# Side-chain edits in a minibinder against TsaE

The target was tRNA threonylcarbamoyladenosine biosynthesis protein TsaE from Candidatus Colwellbacteria.

Target sequence: MRMISNSPRTTAAIARVLAKEVFKAKSLVVLGLVGELGAGKTTFIKAFIKGLGSKKKVTSPTFIILRRLPLNAKRDIYHIDAYRVKSKDLLQLGLKEVMTRRNIVLVEWAERVKKVLPKNTIWLKLEHGNNKNERYITINRR

Starting binder sequence: MTYDEVEKKADESLKDLSPEEYRKEYQRLLKKFFRETGPSPEEREEFQIRFQVRVAFKYLRLFD

Structure prediction before any mutation:
């Protein structure tokens, strides 16, 4: 299912709305983000985390592979950047402990580690559109 | 009537519909809501995004 955004503001609005629906989940949620450099993944993730109600600022450089962002007593947000890693590396970093309870797991460059992600991972593809500010945002289960 | 009330009505009345029927009926409710309340352009954009996301979750069977 594809949504069209004509501005960074609209992309952020889509991310916040998605976060609101994901927040309702009663189990683990894994979101795999796919898209080229400059497609708006960082903007999307910032807005998504804010939409979940986290006040933690996302300021870390991309060389940090796995970040934990506490959300409440029962849930953590995990932000994983898989750009420089293989599936084996994520397993060694404790991916199994991350993939539990009601955690919300955001994986950038998720296609690189697809084989260790859950079958029910939600796939988000961000693509450049026909104009400078246009983005296509596609939501899929696979 | 607020948009949150439209979403609650959709959750209660449309939950057992197929994804395509859910999309059609929800869109009908949304058009009625726009006609009756006259939201601003910015509000219309927000409500359309909420509609699209909820339909996507219905097709993908998220949180069933």
């Amino acid at each position: 299912m594809r949504m069209i955004s004509n501005s960074p503001r609209t992309t952020a609005a889509i991310a916040r709305v998605l976060a609101k629906e994901v927040f309702k989940a009663k189990s683990l949620v894994v979101l795999g983000l796919v898209g080229e450099l400059g497609a708006g993944k960082t903007t999307f993730i910032k807005a998504f985390i804010k939409g979940l109600g986290s006040k933690k600022k996302v300021t870390s450089p991309t060389f940090i592979i796995l970040r934990r962002l506490p959300l409440n007593a029962k849930r953590d947000i995990y932000h994983i950047d898989a750009y420089r890693v293989k599936s084996k590396d994520l397993l060694q970093l404790g991916l199994k402990e991350v993939m539990t309870r009601r955690n919300i797991v955001l994986v950038e460059w998720a296609e690189r580690v697809k084989k260790v992600l859950p079958k029910n991972t939600i796939w988000l593809k961000l693509e450049h559109g026909n104009n400078k500010n246009e983005r296509y945002i596609t939501i899929n289960r696979r | 009537m607020t948009y949150d009330e439209v979403e609650k009505k959709a959750d209660e009345s449309l939950k057992d519909l197929s994804p395509e029927e859910y999309r059609k009926e929800y869109q009908r409710l949304l058009k009625k809501f726009f006609r009756e309340t006259g939201p601003s352009p910015e509000e219309r954009e927000e409500f359309q995004i909420r509609f699209q996301v909820r339909v996507a979750f219905k097709y993908l069977r998220l949180f069933d």

All structures and outcomes were predicted by computer, and none was measured in the laboratory.

## Binder helix 3 and the loop beyond it

The starting design served as the first template, meaning the best design so far, to which edits were applied. Variant 1 carried Glu7→Asp + Glu46→Leu + Val53→Ala + Val55→Lys. Binder Val53 had nestled among target Met3, Val17, Leu18 and Glu21, and Val55 against target Met1, while Glu46 grazed target Val17 and Glu7 had no steady partner. Predicted binding was much weaker. The binder could not be placed reliably, possibly because alanine underfilled a hydrophobic site and lysine put charge beside a methionine.

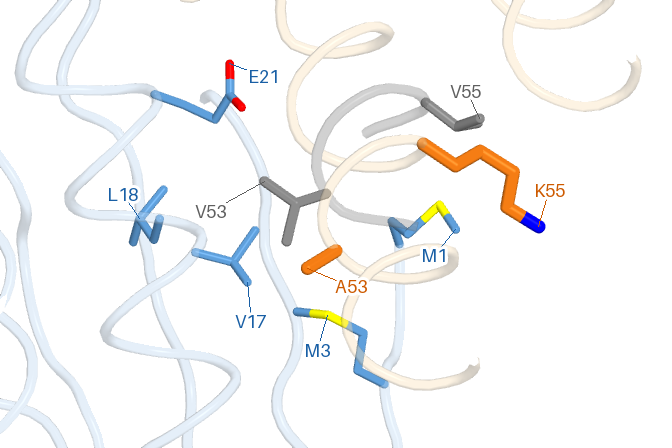
Val53→Ala + Val55→Lys near target Met1, Met3, Val17, Leu18 and Glu21, with old side chains gray, new ones orange and target residues blue. Dashes in these pictures mark polar contacts in a single prediction; some don't hold up in repeat predictions, and the text doesn't count them.

Variant 2, Glu46→Phe + Leu60→Trp, replaced the glutamate near target Val17 and a leucine resting on target Ile139 and Asn140. It gave weaker predicted binding. No dependable complex emerged, so crowding by the large rings remained a conjecture.

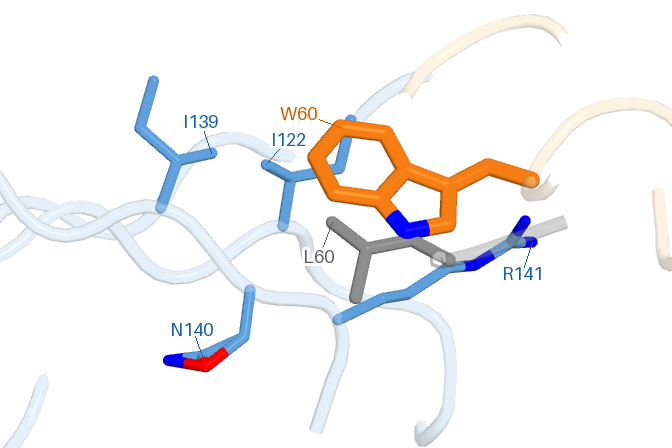
Leu60→Trp beside target Ile122, Ile139, Asn140 and Arg141.

Variant 3 combined Glu45→His + Gln52→Phe + Arg54→His + Val55→Ile. Binder Glu45 had formed a salt bridge to target Arg9 and a hydrogen bond to target Thr10, and Arg54 a salt bridge to target Glu21. Binder Gln52 had touched target Met1 and Met3, and Val55 target Met1. Binding was predicted to be weaker, with an uncertain pose. Mostly neutral histidines would probably replace the two charge pairs poorly.

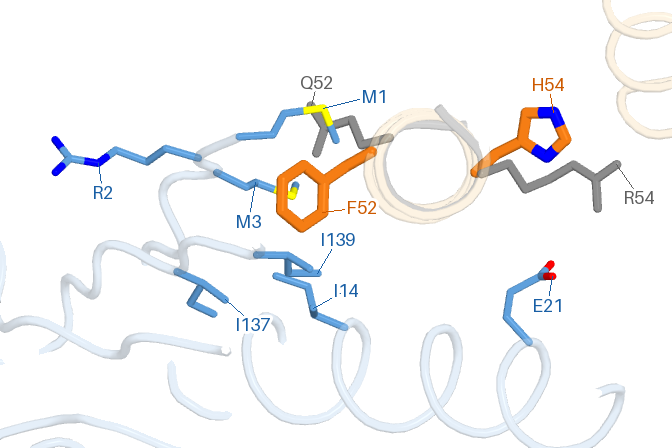
Gln52→Phe + Arg54→His with target Met1, Met3 and Glu21.

In variant 4, Leu60→Ile + Leu62→Phe changed a helix residue lying on target Ile139 and Asn140 and a loop residue lying on target Ile122 and Arg141. Predicted binding became much stronger, and this variant became the template. Binder Ile60 added contacts with target Ile122 and Arg141. Binder Phe62 settled among target Val22, Ala25, Val29 and Ile122, taking the first two from binder Phe63, which now met target Lys24. Together the edits probably filled this largely hydrophobic surface more completely.

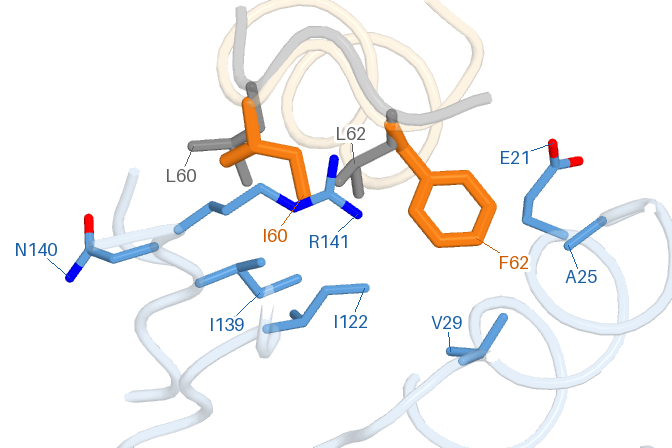
Leu60→Ile + Leu62→Phe among target Ala25, Val29, Ile122, Ile139 and Arg141.

Variant 5, Arg54→Lys + Ala56→Ser, altered the salt-bridge partner of target Glu21 and an alanine against target Met1 and Ile139. Predicted binding was essentially unchanged, and the template was retained. Binder Lys54 preserved the bridge and Ser56 brushed target Met1, Met3 and Ile139, suggesting that similar charge and size sufficed.

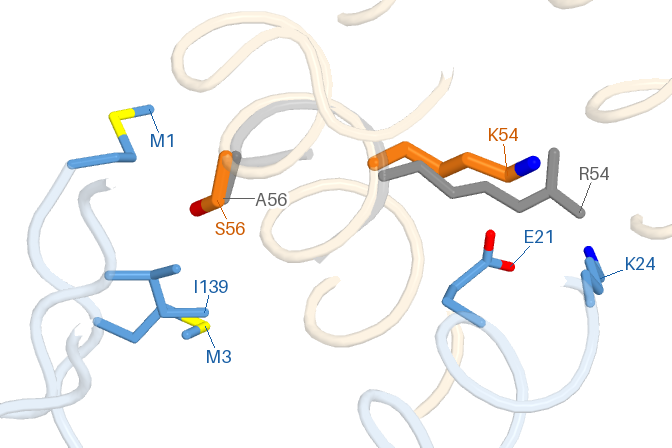
Arg54→Lys + Ala56→Ser near target Met1, Glu21, Lys24 and Ile139.

Variant 6 introduced Glu45→Asp + Glu46→Gln + Val53→Phe + Arg61→Tyr. In the template, Glu45 engaged target Arg9 and Thr10, Glu46 paired with target Arg16, Val53 occupied the site around target Leu18, and Arg61 made a backbone hydrogen bond with target Arg141. The result was much weaker predicted binding, without a reliable pose. Phenylalanine may have been too large, although shortening one acid and neutralizing another could also have contributed.

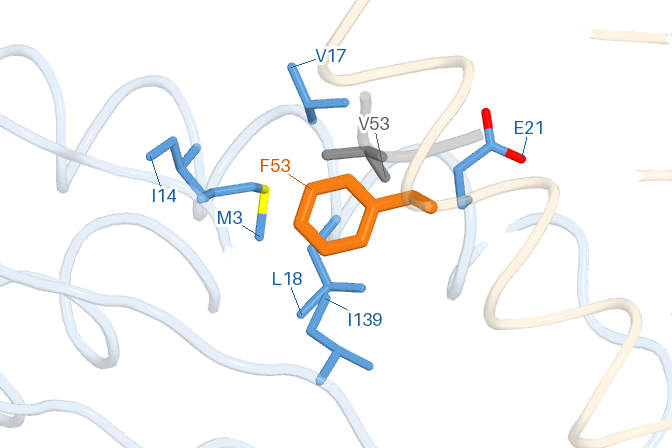
Val53→Phe amid target Met3, Ile14, Val17, Leu18 and Glu21.

Glu46→Trp + Phe57→Tyr, variant 7, replaced the partner of target Arg16 and a ring contacting target Leu18, Glu21 and Val22. Predicted binding weakened. Binder Trp46 found no lasting contact, Tyr57 lost target Leu18, and Glu45 lost target Arg9 and Thr10. The added hydroxyl may have suited the nonpolar site poorly, but the missing polar links offered another explanation.

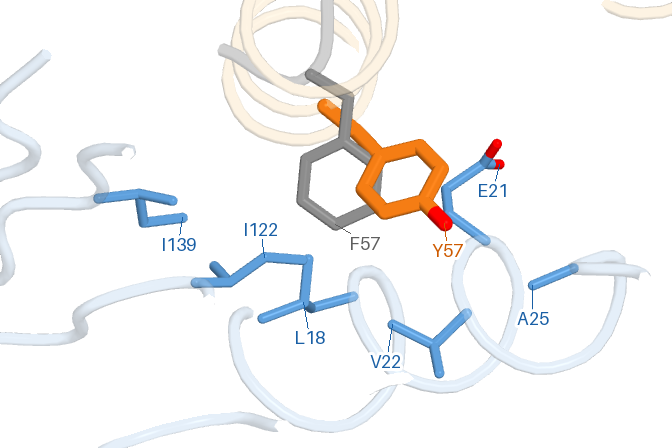
Phe57→Tyr beside target Leu18, Glu21 and Val22.

Variant 8 carried Phe62→Glu + Phe63→Trp in the binder's loop, where Phe62 had covered target Val22, Ala25, Val29 and Ile122, and Phe63 had touched target Lys24. Much weaker binding was predicted. Binder Glu62 left the patch for a salt bridge with target Arg141, while Trp63 moved onto target Val22, Ala25 and Val29. These contacts apparently could not substitute for the original ring's fit.

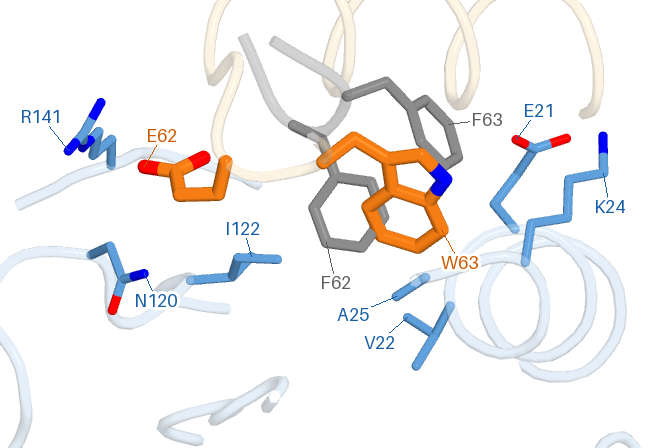
Phe62→Glu + Phe63→Trp with target Val22, Lys24, Ala25, Ile122 and Arg141.

## Along the target's helix and N-terminus

Variant 9, Ile49→Leu + Gln52→Arg, edited an isoleucine spanning target Ala13, Ile14 and Val17 and the glutamine against target Met1 and Met3. Its predicted binding was weaker. Binder Leu49 no longer reached target Val17, Arg52 only skimmed target Met3, and Glu45 lost its bridge to target Arg9. Looser packing was a plausible cause.

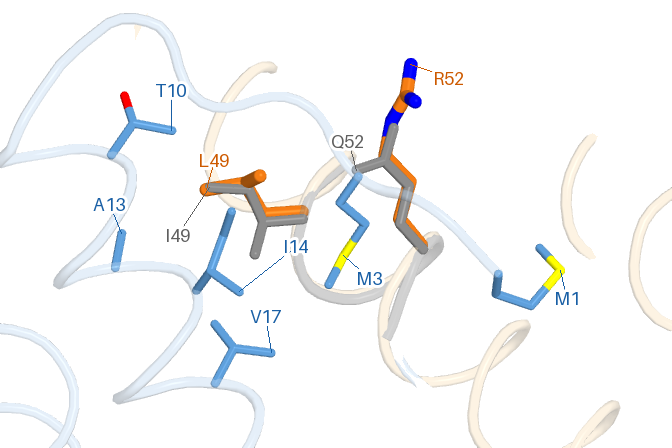
Ile49→Leu + Gln52→Arg near target Met1, Met3, Ala13, Ile14 and Val17.

In variant 10, Arg23→Ala + Arg50→Leu removed two arginines, the first in helix 2 without a steady partner and the second against target Val17. Predicted binding was much weaker. Binder Leu50 contacted target Ala13 and Ile14 in a shifted pose, Glu45 lost its polar links, and Glu46 switched from target Arg16 to Arg9. The new hydrophobic side chain may have drawn the helix into a poorer alignment.

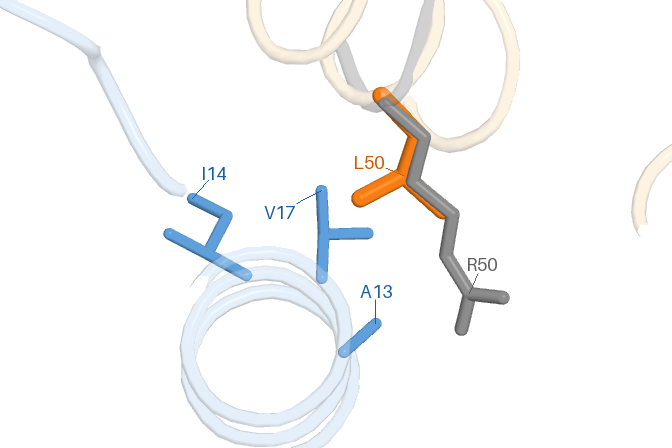
Arg50→Leu near target Ala13, Ile14 and Val17, with the old binder superposed on the new pose.

Variant 11, Gln52→Met + Arg54→Ile, changed the neighbor of target Met1 and Met3 and the charge partner of target Glu21. The pair weakened predicted binding. Binder Met52 kept only target Met3, and Ile54 scarcely reached target Glu21. Added hydrophobicity seemingly did not repay the lost salt bridge and packing.

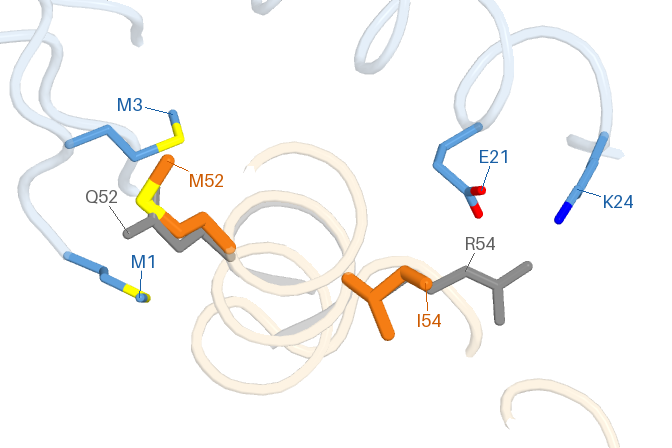
Gln52→Met + Arg54→Ile with target Met1, Met3, Glu21 and Lys24.

Variant 12 comprised Ile49→Val + Arg50→Met + Gln52→Met + Ala56→Ile. The first two positions had shared target Val17, and the other two target Met1. Predicted binding stayed about level, and the edits were not kept. The binder shifted, bringing Val49 onto target Met3, Thr10 and Ile14, while Met52 and Ile56 retained their predecessors' partners. New salt bridges to target Lys20 and Lys24 may have offset those lost at target Arg9 and Arg16.

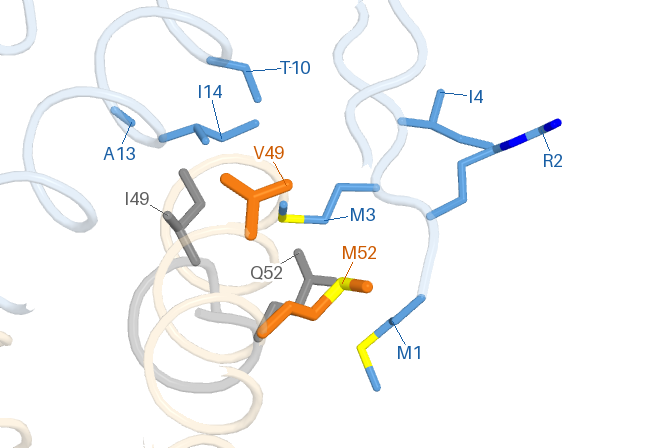
Ile49→Val + Gln52→Met beside target Met1, Met3, Thr10 and Ile14.

Variant 13 joined Arg23→Glu + Phe51→Tyr + Arg54→Lys + Ala56→Ser. Binder Arg23 and Phe51 had lacked consistent contacts, Arg54 had paired with target Glu21, and Ala56 had touched target Met1 and Ile139. Stronger predicted binding made this the template. Binder Lys54 kept the bridge, Ser56 rested on target Ile139, Glu23 grazed target Met1, and Tyr51 had no steady partner. Since the edits at 54 and 56 had been neutral in variant 5, the gain probably required one or both of the others. The contacts did not explain it.

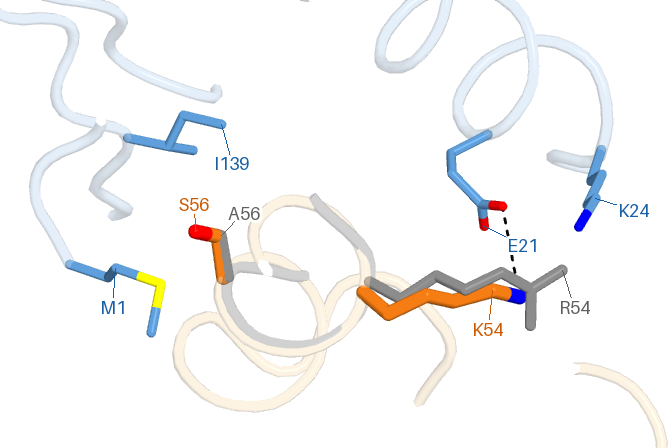
Arg54→Lys + Ala56→Ser with target Met1, Glu21, Lys24 and Ile139.

## Around target Leu18, Val22 and Ile122

Variant 14 carried Glu42→Arg + Ser56→Leu + Phe57→Tyr + Phe62→Tyr. Binder Glu42 had made no steady contact, Ser56 had touched target Ile139, Phe57 target Leu18, Glu21 and Val22, and Phe62 the patch around target Val29. Binding was predicted to be much weaker. Although Leu56 gained target Met1, Tyr57 lost target Leu18, Tyr62 disengaged, and Arg42 approached the similarly charged target Arg9. The cost of burying hydroxyls and charge repulsion were both plausible causes.

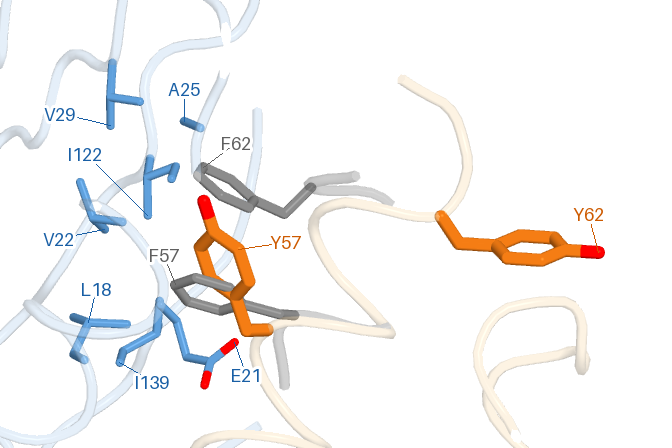
Phe57→Tyr + Phe62→Tyr among target Leu18, Val22, Ala25, Val29 and Ile122.

Variant 15, Val53→Ile + Phe57→Leu, changed residues a helical turn apart that shared target Leu18 and Glu21 and respectively touched target Val17 and Val22. Predicted binding strengthened, and both edits entered the template. Binder Ile53 additionally reached target Met3, while Leu57 gave up only target Val22. Binder Glu23 settled against target Met1, and Ile60 gained a backbone hydrogen bond with target Arg141. Enlarging one side chain while trimming its neighbor may have improved their joint fit.

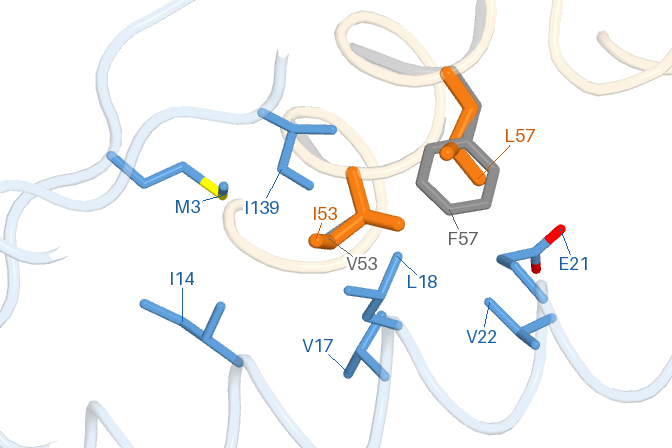
Val53→Ile + Phe57→Leu amid target Met3, Val17, Leu18, Glu21 and Val22.

Variant 16 introduced Ile49→Phe + Lys54→Asp + Ile60→Val + Arg61→Glu. Binder Ile49 had spanned target Ala13, Ile14 and Val17, and Lys54 had paired with target Glu21. Binder Ile60 had covered target Ile122 and Ile139 through Arg141, with Arg61 brushing the last. Predicted binding was much weaker, and the pose was unresolved. Binder Asp54 would be expected to repel target Glu21, though the size changes may also have disturbed packing.

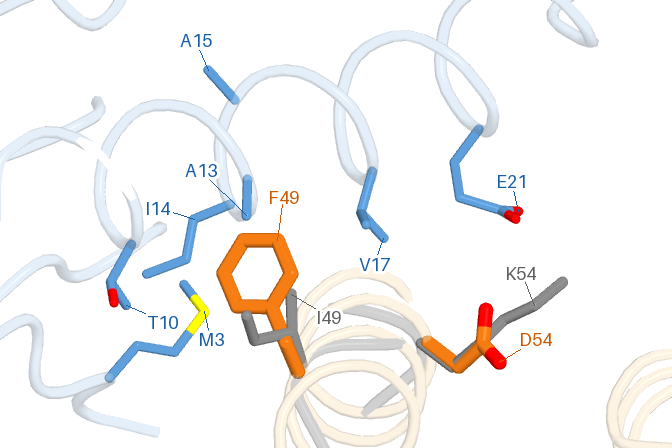
Ile49→Phe + Lys54→Asp near target Ala13, Ile14, Val17 and Glu21, with the variant superposed on the template's pose.

Variant 17 combined Glu23→Gln + Arg50→Glu + Phe62→Trp + Phe63→Leu. On the target, the old residues had respectively contacted Met1, Val17, the Val29 patch, and Glu21 with Lys24. Weaker predicted binding followed. Binder Trp62 kept the patch, but Gln23 and Leu63 made only glancing contacts. Binder Glu50 paired with target Lys20 while lying near target Glu21. That repulsion and the looser packing may have outweighed the new salt bridges here and from binder helix 1.

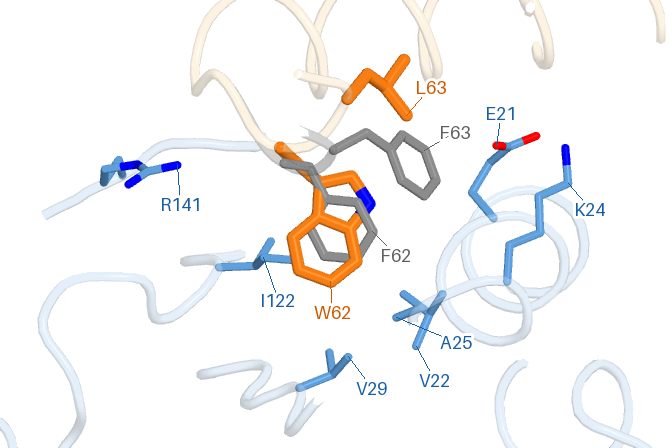
Phe62→Trp + Phe63→Leu beside target Glu21, Val22, Lys24, Val29 and Ile122.

In variant 18, Tyr51→Arg + Phe62→Met replaced a tyrosine skimming target Met1 and the ring on target Val22, Ala25, Val29 and Ile122. Predicted binding was weaker. Binder Arg51 remained peripheral, Met62 ceded target Ala25 to binder Phe63, and Glu23 lost its packing against target Met1. A flexible methionine perhaps filled the patch less well than a ring, although its effect was not isolated.

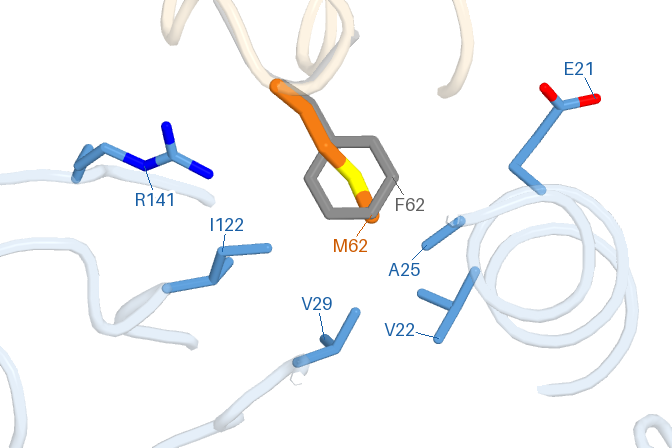
Phe62→Met with target Val22, Ala25, Val29 and Ile122.

## The whole interface

The best design was variant 15, with much stronger predicted binding than the start. It had accumulated Arg23→Glu + Phe51→Tyr + Val53→Ile + Arg54→Lys + Ala56→Ser + Phe57→Leu + Leu60→Ile + Leu62→Phe.

Final binder sequence: MTYDEVEKKADESLKDLSPEEYEKEYQRLLKKFFRETGPSPEEREEFQIRYQIKVSLKYIRFFD

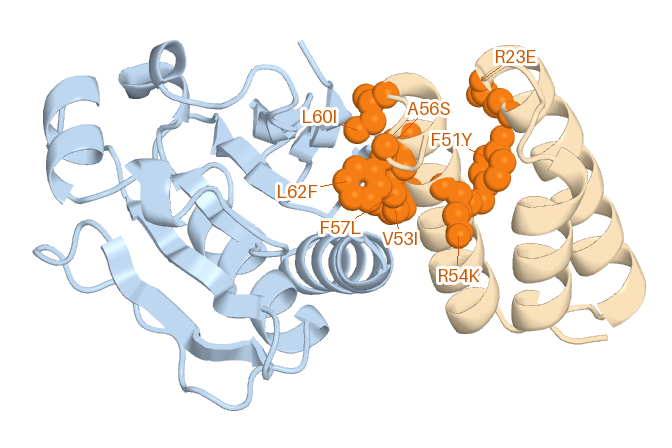
The final complex, with the target pale blue, the binder pale orange and side chains differing from the start as orange spheres.

The predictions favored a closely fitted hydrophobic face along binder helix 3 and the following loop. Aliphatic Ile49, Ile53 and Leu57 tracked the target helix from Ala13 to Glu21, Ile60 covered target Ile122 and Ile139 through Arg141, and aromatic Phe62 occupied the patch formed by target Val22, Ala25, Val29 and Ile122. Around this face, the favored design kept Gln52 against target Met1 and Met3, a small residue at 56, a positive residue at 54 opposite target Glu21, and Glu45 beside target Arg9 and Thr10.

Because edits came in groups, the cautions about individual binder positions were inferences. Predicted binding was weaker in variants with alanine or phenylalanine at 53, leucine or phenylalanine at 49, tyrosine at 57, tryptophan or valine at 60, no positive charge at 54, or any tested replacement of Phe62. Overall, the predictions favored matching side-chain shape to the nonpolar surface over simply adding bulk or salt bridges.